The starting design is a helical minibinder of 93 residues, modelled against the pilus assembly protein PilZ from Sphingomonadaceae. The target sequence may represent a single domain of that protein.

Starting design: SKVDEAVLAKAIYIAKQEGDVNKAWDILKEHAKELGASEQQIHAALFLLVTYVLGELSDEELDKRVEALKKKYPERAELFEALKEALKKYAKQ

Target: MDGQARSQGLGTRTVDPAEQRRATRELVDFDTRTTSHEGFSEVRVVNISPLGLMARTDADMSRGDRLIFELPHVRTVHAIVRWVEHGRIGTEFLRPIGDEDYRLMLAFMPRRQRDW

In silico complex, binder last:
């Protein structure tokens, strides 16, 4: 067991760099499809992390809805809608995207300039 | 063309036992295209398969969603009905 900055336990230990990187959201501009019980609709992914994504959509969606996103490299990713606000949805993936898969996926996604 | 239960069973097995949703997606999509299903109908069928196999739909919820899909897409009612029966038969392993 190493005692350096990398944390492998629970509780008060230092957050390891992998957990911090997985929480960091990348700004993207990626049009894709999401699938629900009624079929698919088009969405624009505006930011993403290994844990979830935010997208713009004209589709009716509700908190708790299950979605399958089509993303580069990983192809299908299952998510739950966590919030809906004026044409935007925030979603959480059922299982985080692994570090290597995430990096490979991002290589195919156009990046977006910061919005303030 | 006619709905092939063996193809549905294969897709369900791959999703459930091998955990390979992408491969199951490809198999179901190809079969549904051969039947003349639209992309919307294909994706609706896939969503049923994935959510049921993952244990997110009860049999009652599956029944309700299949009935709604059969009403919405009567020209593909046979696909949705056959998929429901295959899910109940093969995903409960």
């Amino acid at each position: 067991m190493d005692g350096q900055a990398r944390s492998q336990g629970l509780g008060t230990r230092t957050v390891d760099p992998a957990e911090q990187r997985r929480a960091t959201r990348e700004l993207v501009d990626f049009d894709t499809r999401t699938t629900s019980h009624e079929g698919f609709s088009e969405v624009r992914v505006v930011n993403i992390s290994p844990l979830g994504l935010m997208a713009r959509t004209d589709a009716d969606m509700s908190r708790g809805d299950r979605l399958i996103f089509e993303l580069p490299h990983v192809r299908t990713v299952h998510a739950i809608v966590r919030w809906v606000e004026h044409g935007r949805i925030g979603t959480e993936f059922l299982r985080p995207i692994g570090d290597e898969d995430y990096r490979l996926m991002l290589a195919f996604m156009p990046r977006r300039q910061r919005d303030w | 063309s006619k709905v092939d239960e063996a193809v549905l069973a294969k897709a369900i097995y791959i999703a459930k036992q091998e955990g390979d949703v992408n491969k199951a997606w490809d198999i179901l999509k190809e079969h549904a295209k051969e039947l003349g299903a639209s992309e919307q109908q294909i994706h609706a069928a896939l969503f049923l398969l994935v959510t049921y196999v993952l244990g997110e739909l009860s049999d009652e919820e599956l029944d309700k969603r299949v009935e709604a899909l059969k009403k919405k897409y009567p020209e593909r009612a046979e696909l949705f009905e056959a998929l429901k029966e295959a899910l109940k038969k093969y995903a409960k392993q």

The structures here are computed, and each change's effect is inferred from the predicted interface rather than measured.

The binder lays helices 2 and 3 across the target's strands and adjoining loops. From helix 2, N22 hydrogen-bonds to target V74 and T76, W25 rests against target I68 and T76, and D26 forms a salt bridge with target R75. From helix 3, E39, Q40 and H43 gather around target F40, while F47 and V50 meet target I68. Binder E56, in the following loop, reaches target R66 and H78. This design is the current lead until a mutant surpasses it.

The first mutant carries V50→W in helix 3, and predicted affinity decreases sharply. The small valine sat against target I68, whereas with tryptophan the binder cannot be placed on the target with confidence. A plausible inference is that the large indole ring does not fit the available space, although there is no reliable structure in which to see a clash. V50 stays.

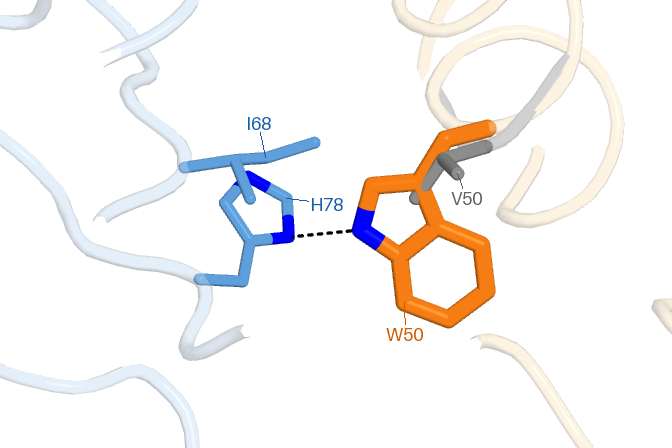
Binder V50→W beside target I68 and H78, with the old side chain in gray, the new one in orange and target residues in blue. Throughout, dashed lines are the polar contacts of just the one model drawn; the description keeps to bonds found in a majority of the models.

With Q40→Y, also in helix 3, predicted affinity is essentially unchanged. The binder's glutamine lay against target F40 and hydrogen-bonded to its backbone. Tyrosine keeps the contact but loses the hydrogen bond. Either that bond contributes little or contact between the aromatic rings makes up for it. The replacement is not kept.

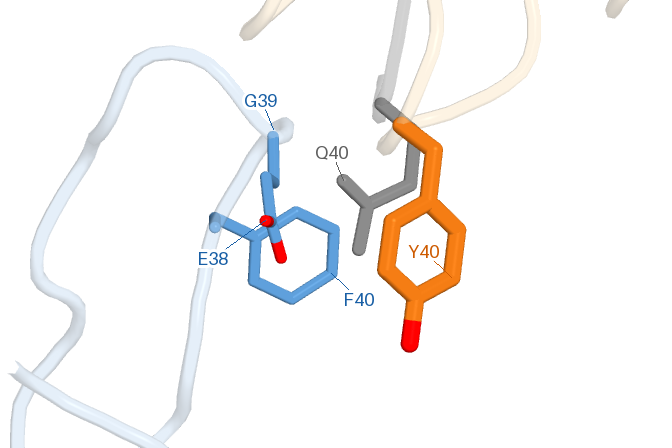
Binder Q40→Y with target E38, G39 and F40.

The helix 3 replacement F47→I brings a large decrease in predicted affinity. Phenylalanine spanned target T35, S36, H37, R66 and I68, bridging separate stretches of the target chain, and the mutant has no dependable binding arrangement. Isoleucine is also hydrophobic, but it is shorter and branched, and probably cannot cover the surface that a flat ring does. F47 remains.

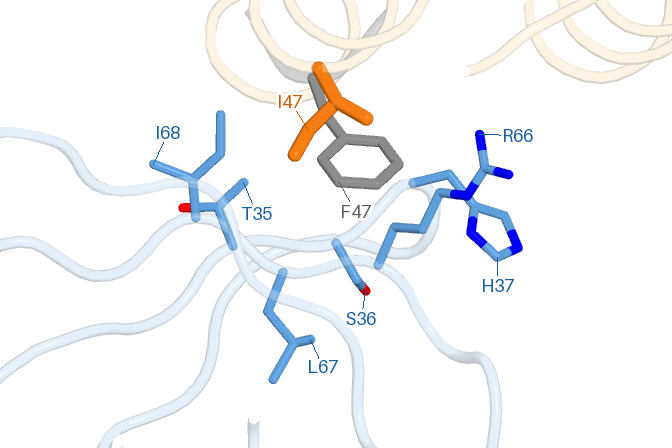
Binder F47→I among target T35, S36, H37, R66, L67 and I68.

In helix 2, N22→D increases predicted affinity. Asparagine touched target R75 and hydrogen-bonded to the backbone of target V74 and to both backbone and side chain of target T76. Aspartate gives up the V74 bond and retains the rest. The two side chains have nearly the same shape, so charge is a likely explanation: a carboxylate is a strong hydrogen-bond acceptor and should suit the positive R75, even though no salt bridge appears.

Elsewhere, binder Y73 gains a hydrogen bond to the backbone of target E38, and binder K29 comes near the similarly charged target R33, so the effect need not be wholly local. This mutant becomes the current lead.

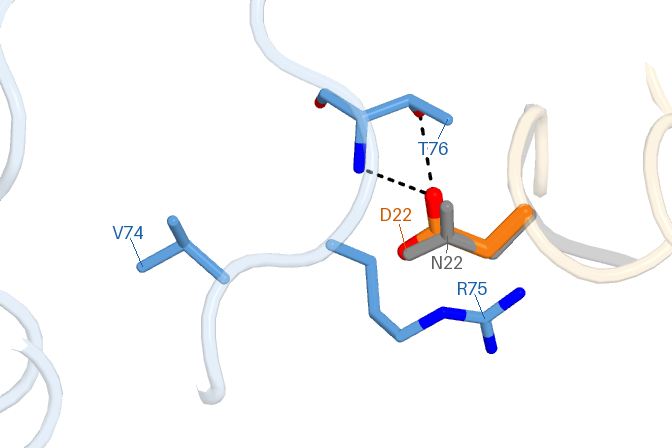
Binder N22→D next to target V74, R75 and T76.

Predicted affinity increases with A24→G, a little further along helix 2. Neither alanine nor glycine makes a lasting contact with the target, and the only gain is that binder E39 now nestles against target R33. The contacts do not really explain the result. Glycine usually makes a helix less stable, so this is no general recipe, though removing the methyl group might allow a small adjustment within the binder. The current lead now carries D22 and G24.

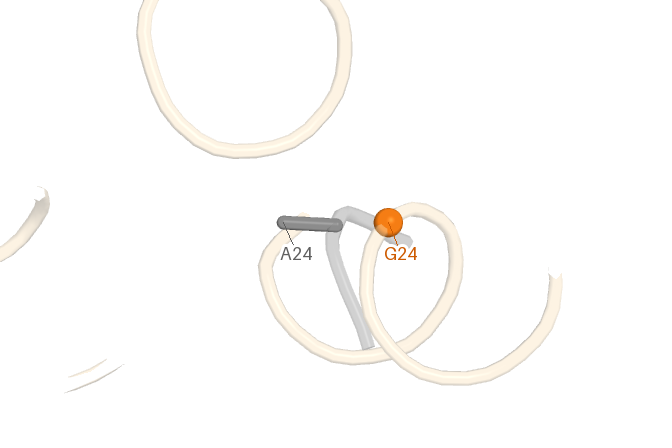
Binder A24→G, with no target residue near enough to be drawn.

V21→I, in the same helix, leaves predicted affinity about where it was. Valine only grazes target T76, and isoleucine does the same. The extra carbon apparently finds no useful surface to cover, and V21 is retained.

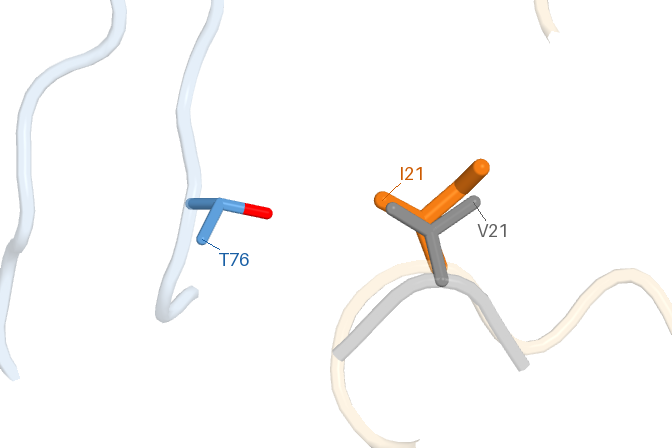
Binder V21→I near target T76.

Reversing a charge in helix 4 with R65→E makes no appreciable difference to predicted affinity. Arginine had only glancing contact with target H37, while glutamate hydrogen-bonds to it. Meanwhile, binder E56 exchanges its salt bridge to target R66 for a backbone hydrogen bond and picks up target L94, and binder E39 loses its close fit against target R33. These gains and losses may cancel. The current lead stands.

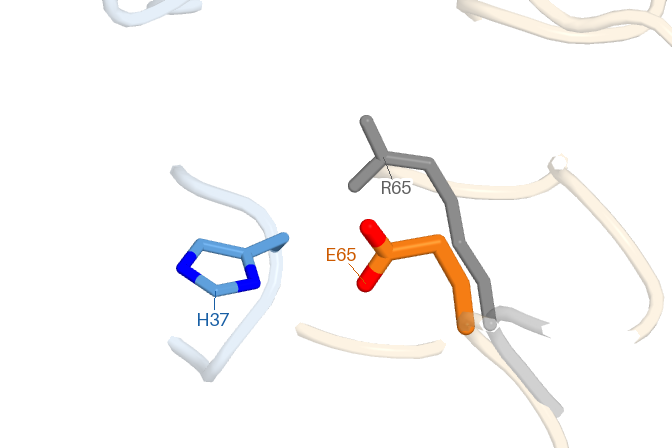
Binder R65→E with target H37.

When F47→I is made in the design carrying D22 and G24, predicted affinity again decreases steeply. The ring that lay between the target's T35 to H37 segment and its R66 and I68 is gone, and the binder's placement becomes uncertain. The gains in helix 2 evidently cannot compensate, and the mutant is dropped.

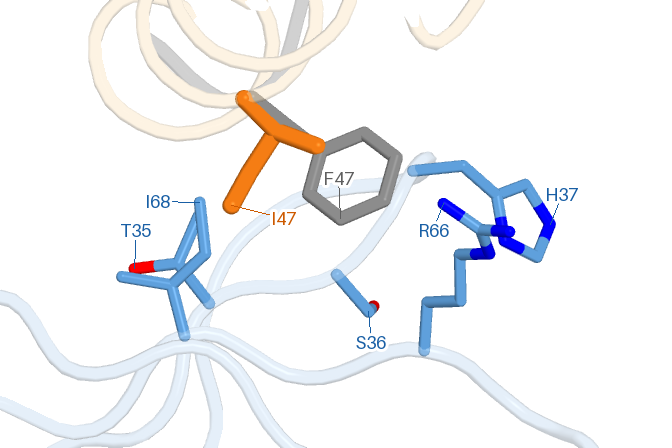
Binder F47→I, laid onto the earlier design's pose, with target T35, S36, H37, R66 and I68.

Putting proline at that position, F47→P, greatly decreases predicted affinity. No trustworthy complex emerges to show what becomes of the ring's contacts. Proline lacks the backbone NH that a helix uses for hydrogen bonding and may distort helix 3. However, isoleucine also fares badly, so losing the ring may be explanation enough. The current lead keeps F47.

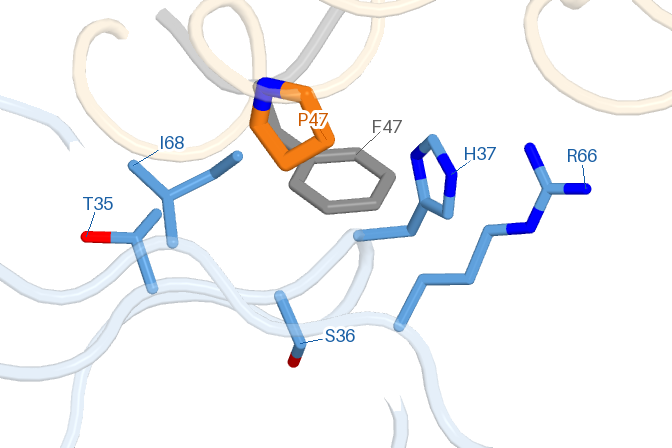
Binder F47→P facing target T35, S36, H37, R66 and I68.

Predicted affinity holds steady with R65→Y. Tyrosine lies more fully against target H37 than arginine did. Binder T51 gains contact with target H78, and binder E56 gains contact with target L94 and a backbone hydrogen bond with target R66. Against that, binder K29 loses a salt bridge to target E70, and binder E39 and F47 no longer fit closely against target R33 and I68, respectively. The interface seems to rearrange without net benefit, and the replacement is set aside.

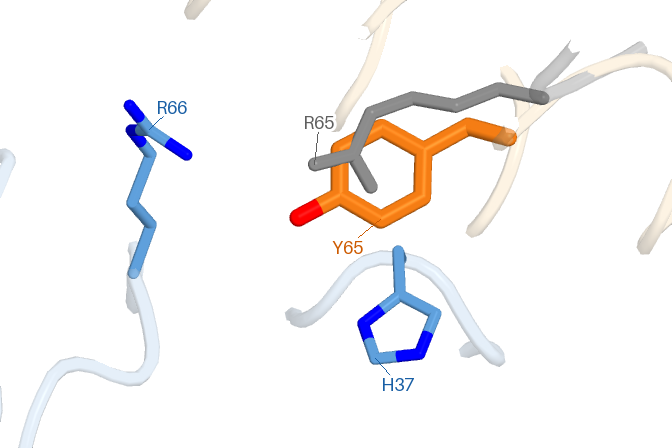
Binder R65→Y alongside target H37 and R66.

Back in helix 3, V50→Q produces an increase in predicted affinity. Where valine made a nonpolar contact with target I68, glutamine lies along target T76 and hydrogen-bonds to both it and target H78. Binder L54 and E56 also settle against H78, and E56 against target L94, although the salt bridge from binder K29 to target E70 and the close fit of binder E39 against target R33 are lost.

Compare this with tryptophan, tried at the same position in the starting design. Both are larger than valine, but glutamine is slender and flexible, with an amide that can donate and accept hydrogen bonds. It probably reaches polar partners without crowding the site. Q50 joins D22 and G24 in the current lead.

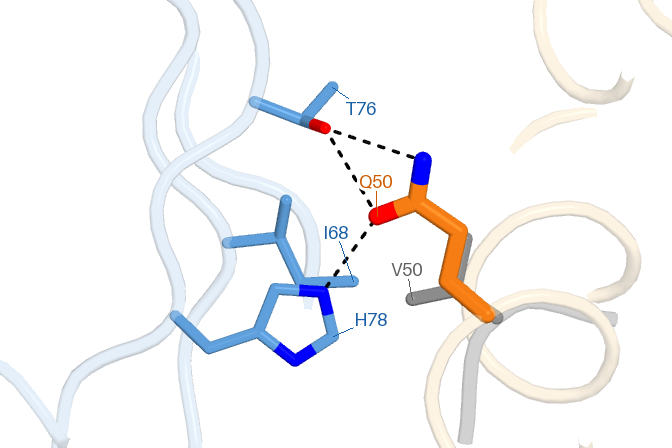
Binder V50→Q with target I68, T76 and H78.

The loop replacement E56→Y has little effect on predicted affinity. In the current lead, glutamate touches target H78 and L94, hydrogen-bonds to H78 and forms a salt bridge with target R95. Tyrosine gives up those polar interactions and leans on target R66, H78 and L94, while binder K29 regains its salt bridge to target E70. Broader surface contact may be a roughly even trade for the polar bonds. E56 stays.

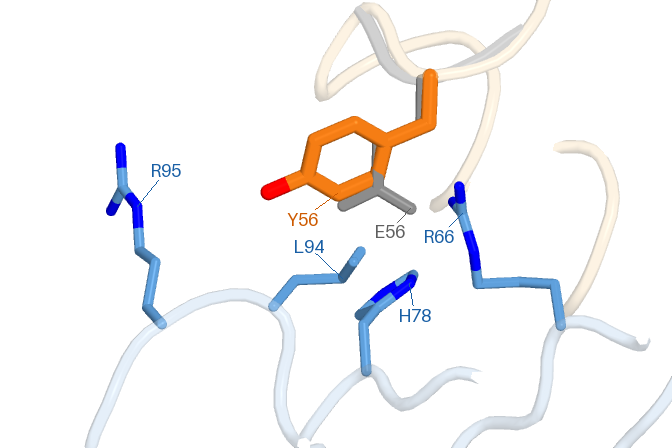
Binder E56→Y amid target R66, H78, L94 and R95.

A large decrease in predicted affinity follows F47→S. Serine is small and polar, with little to offer the patch around target H37 and I68 that phenylalanine covered, and the mutant cannot be docked convincingly. Isoleucine, proline and serine differ widely in chemistry, so their shared outcome points to what they all lack, a broad aromatic side chain. The replacement is discarded.

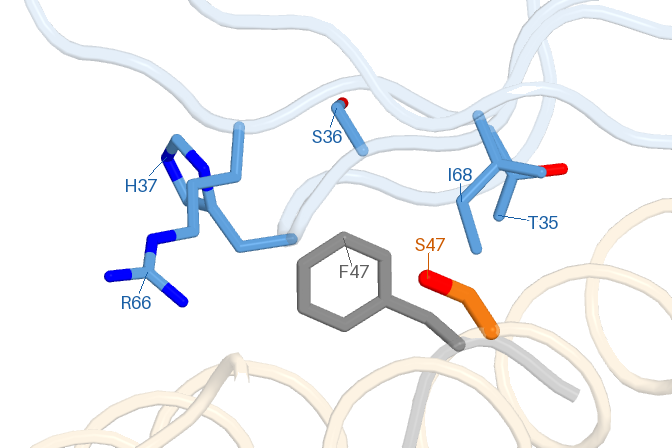
Binder F47→S opposite target T35, S36, H37, R66 and I68.

For Q40→L, predicted affinity decreases drastically. Glutamine supplied contact with target F40 and a hydrogen bond to its backbone, and with leucine the binding geometry is unresolved. The lost bond alone is an unlikely cause, because tyrosine did without it in the starting design. Perhaps this position accepts a polar or aromatic side chain but not a branched aliphatic one, though the contacts cannot settle that. Q40 is retained.

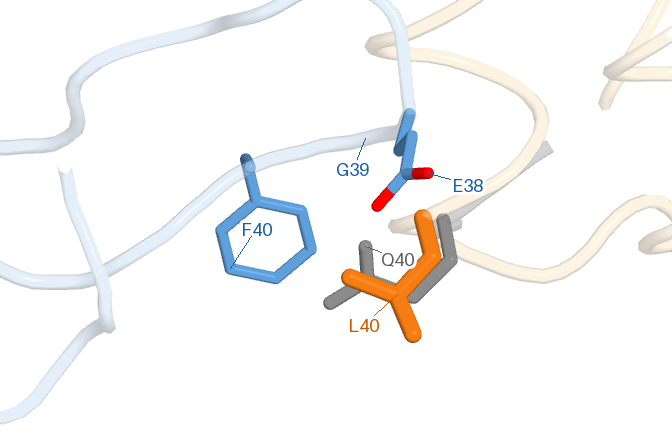
Binder Q40→L, superimposed on the earlier design's pose, with target E38, G39 and F40.

R65→H leaves predicted affinity much the same. Histidine rests against target H37, as arginine does in the current lead. Binder E61 gains a salt bridge to target R66, and binder K72 turns its simple contact with target E38 into a salt bridge. Such pairs often add little when exposed to water, which may be the case here. The current lead is unchanged.

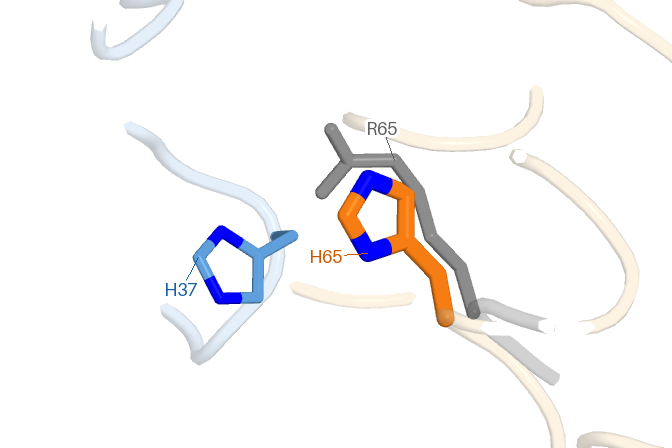
Binder R65→H beside target H37.

Repeating R65→Y, now with Q50 present, yields no real change in predicted affinity. Tyrosine preserves arginine's contact with target H37 and adds a hydrogen bond to target R66. Since positive, negative and aromatic residues all perform alike at binder position 65, it probably contributes little, even when it makes a new bond. R65 remains.

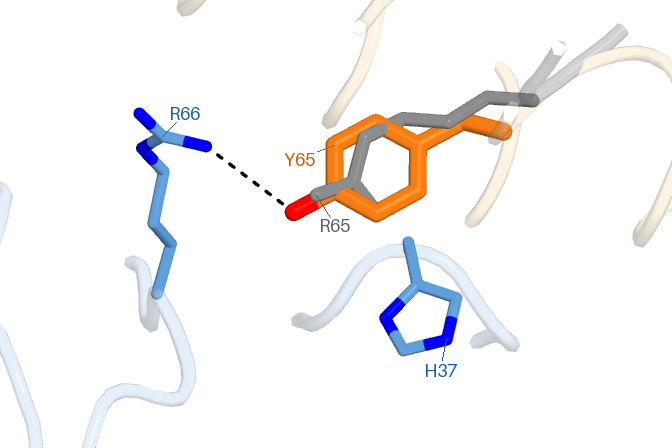
Binder R65→Y near target H37 and R66.

Lengthening an acidic side chain in helix 2 with D22→E keeps predicted affinity level. Glutamate preserves aspartate's contact with target R75 and its hydrogen bonds to target T76, adding a salt bridge to the former and a closer fit against the latter. Binder W25, however, loses contact with target E70. That loss, or the cost of ordering a longer side chain, may offset the gains. The result is consistent with negative charge mattering more than length here, and D22 is kept.

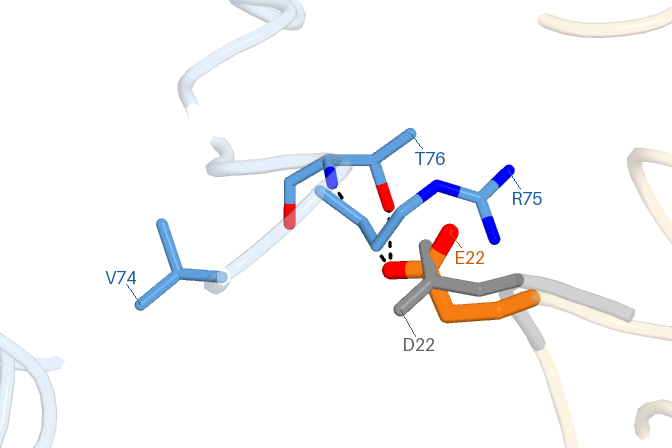
Binder D22→E with target V74, R75 and T76.

The best design overall combines N22→D, A24→G and V50→Q. Its predicted affinity is far higher than that of the starting design, and its interface is modelled with confidence.

Final design: SKVDEAVLAKAIYIAKQEGDVDKGWDILKEHAKELGASEQQIHAALFLLQTYVLGELSDEELDKRVEALKKKYPERAELFEALKEALKKYAKQ

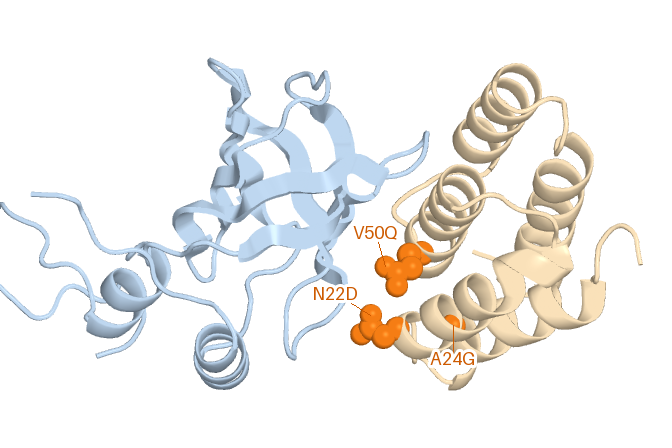
The whole final complex, with the target in pale blue, the binder in pale orange and the side chains that differ from the start as orange spheres.

Against this face of PilZ, the predictions favor an aromatic centre flanked by well-matched polar groups. The clearest preference is for binder F47, spread across target T35, S36, H37, R66 and I68. Binder W25 and H43 cover neighbouring surface, and binder D26 and E39 pair with target R75 and R33, although none of these binder residues was varied. At binder position 22, the predictions favor an acidic side chain beside target R75 and T76. At position 50 they favor a slender hydrogen-bonding one, glutamine, that reaches target T76 and H78. Glycine is favored at binder position 24, for reasons the contacts leave open.

Binder position 40 is well served by glutamine against target F40, with tyrosine tolerated in the starting design, while binder positions 21, 56 and 65 are indifferent to the replacements tried. The changes to avoid in the binder, according to the predictions, are exchanging the ring at 47 for a smaller non-aromatic residue, putting a bulky tryptophan at 50, and placing leucine at 40.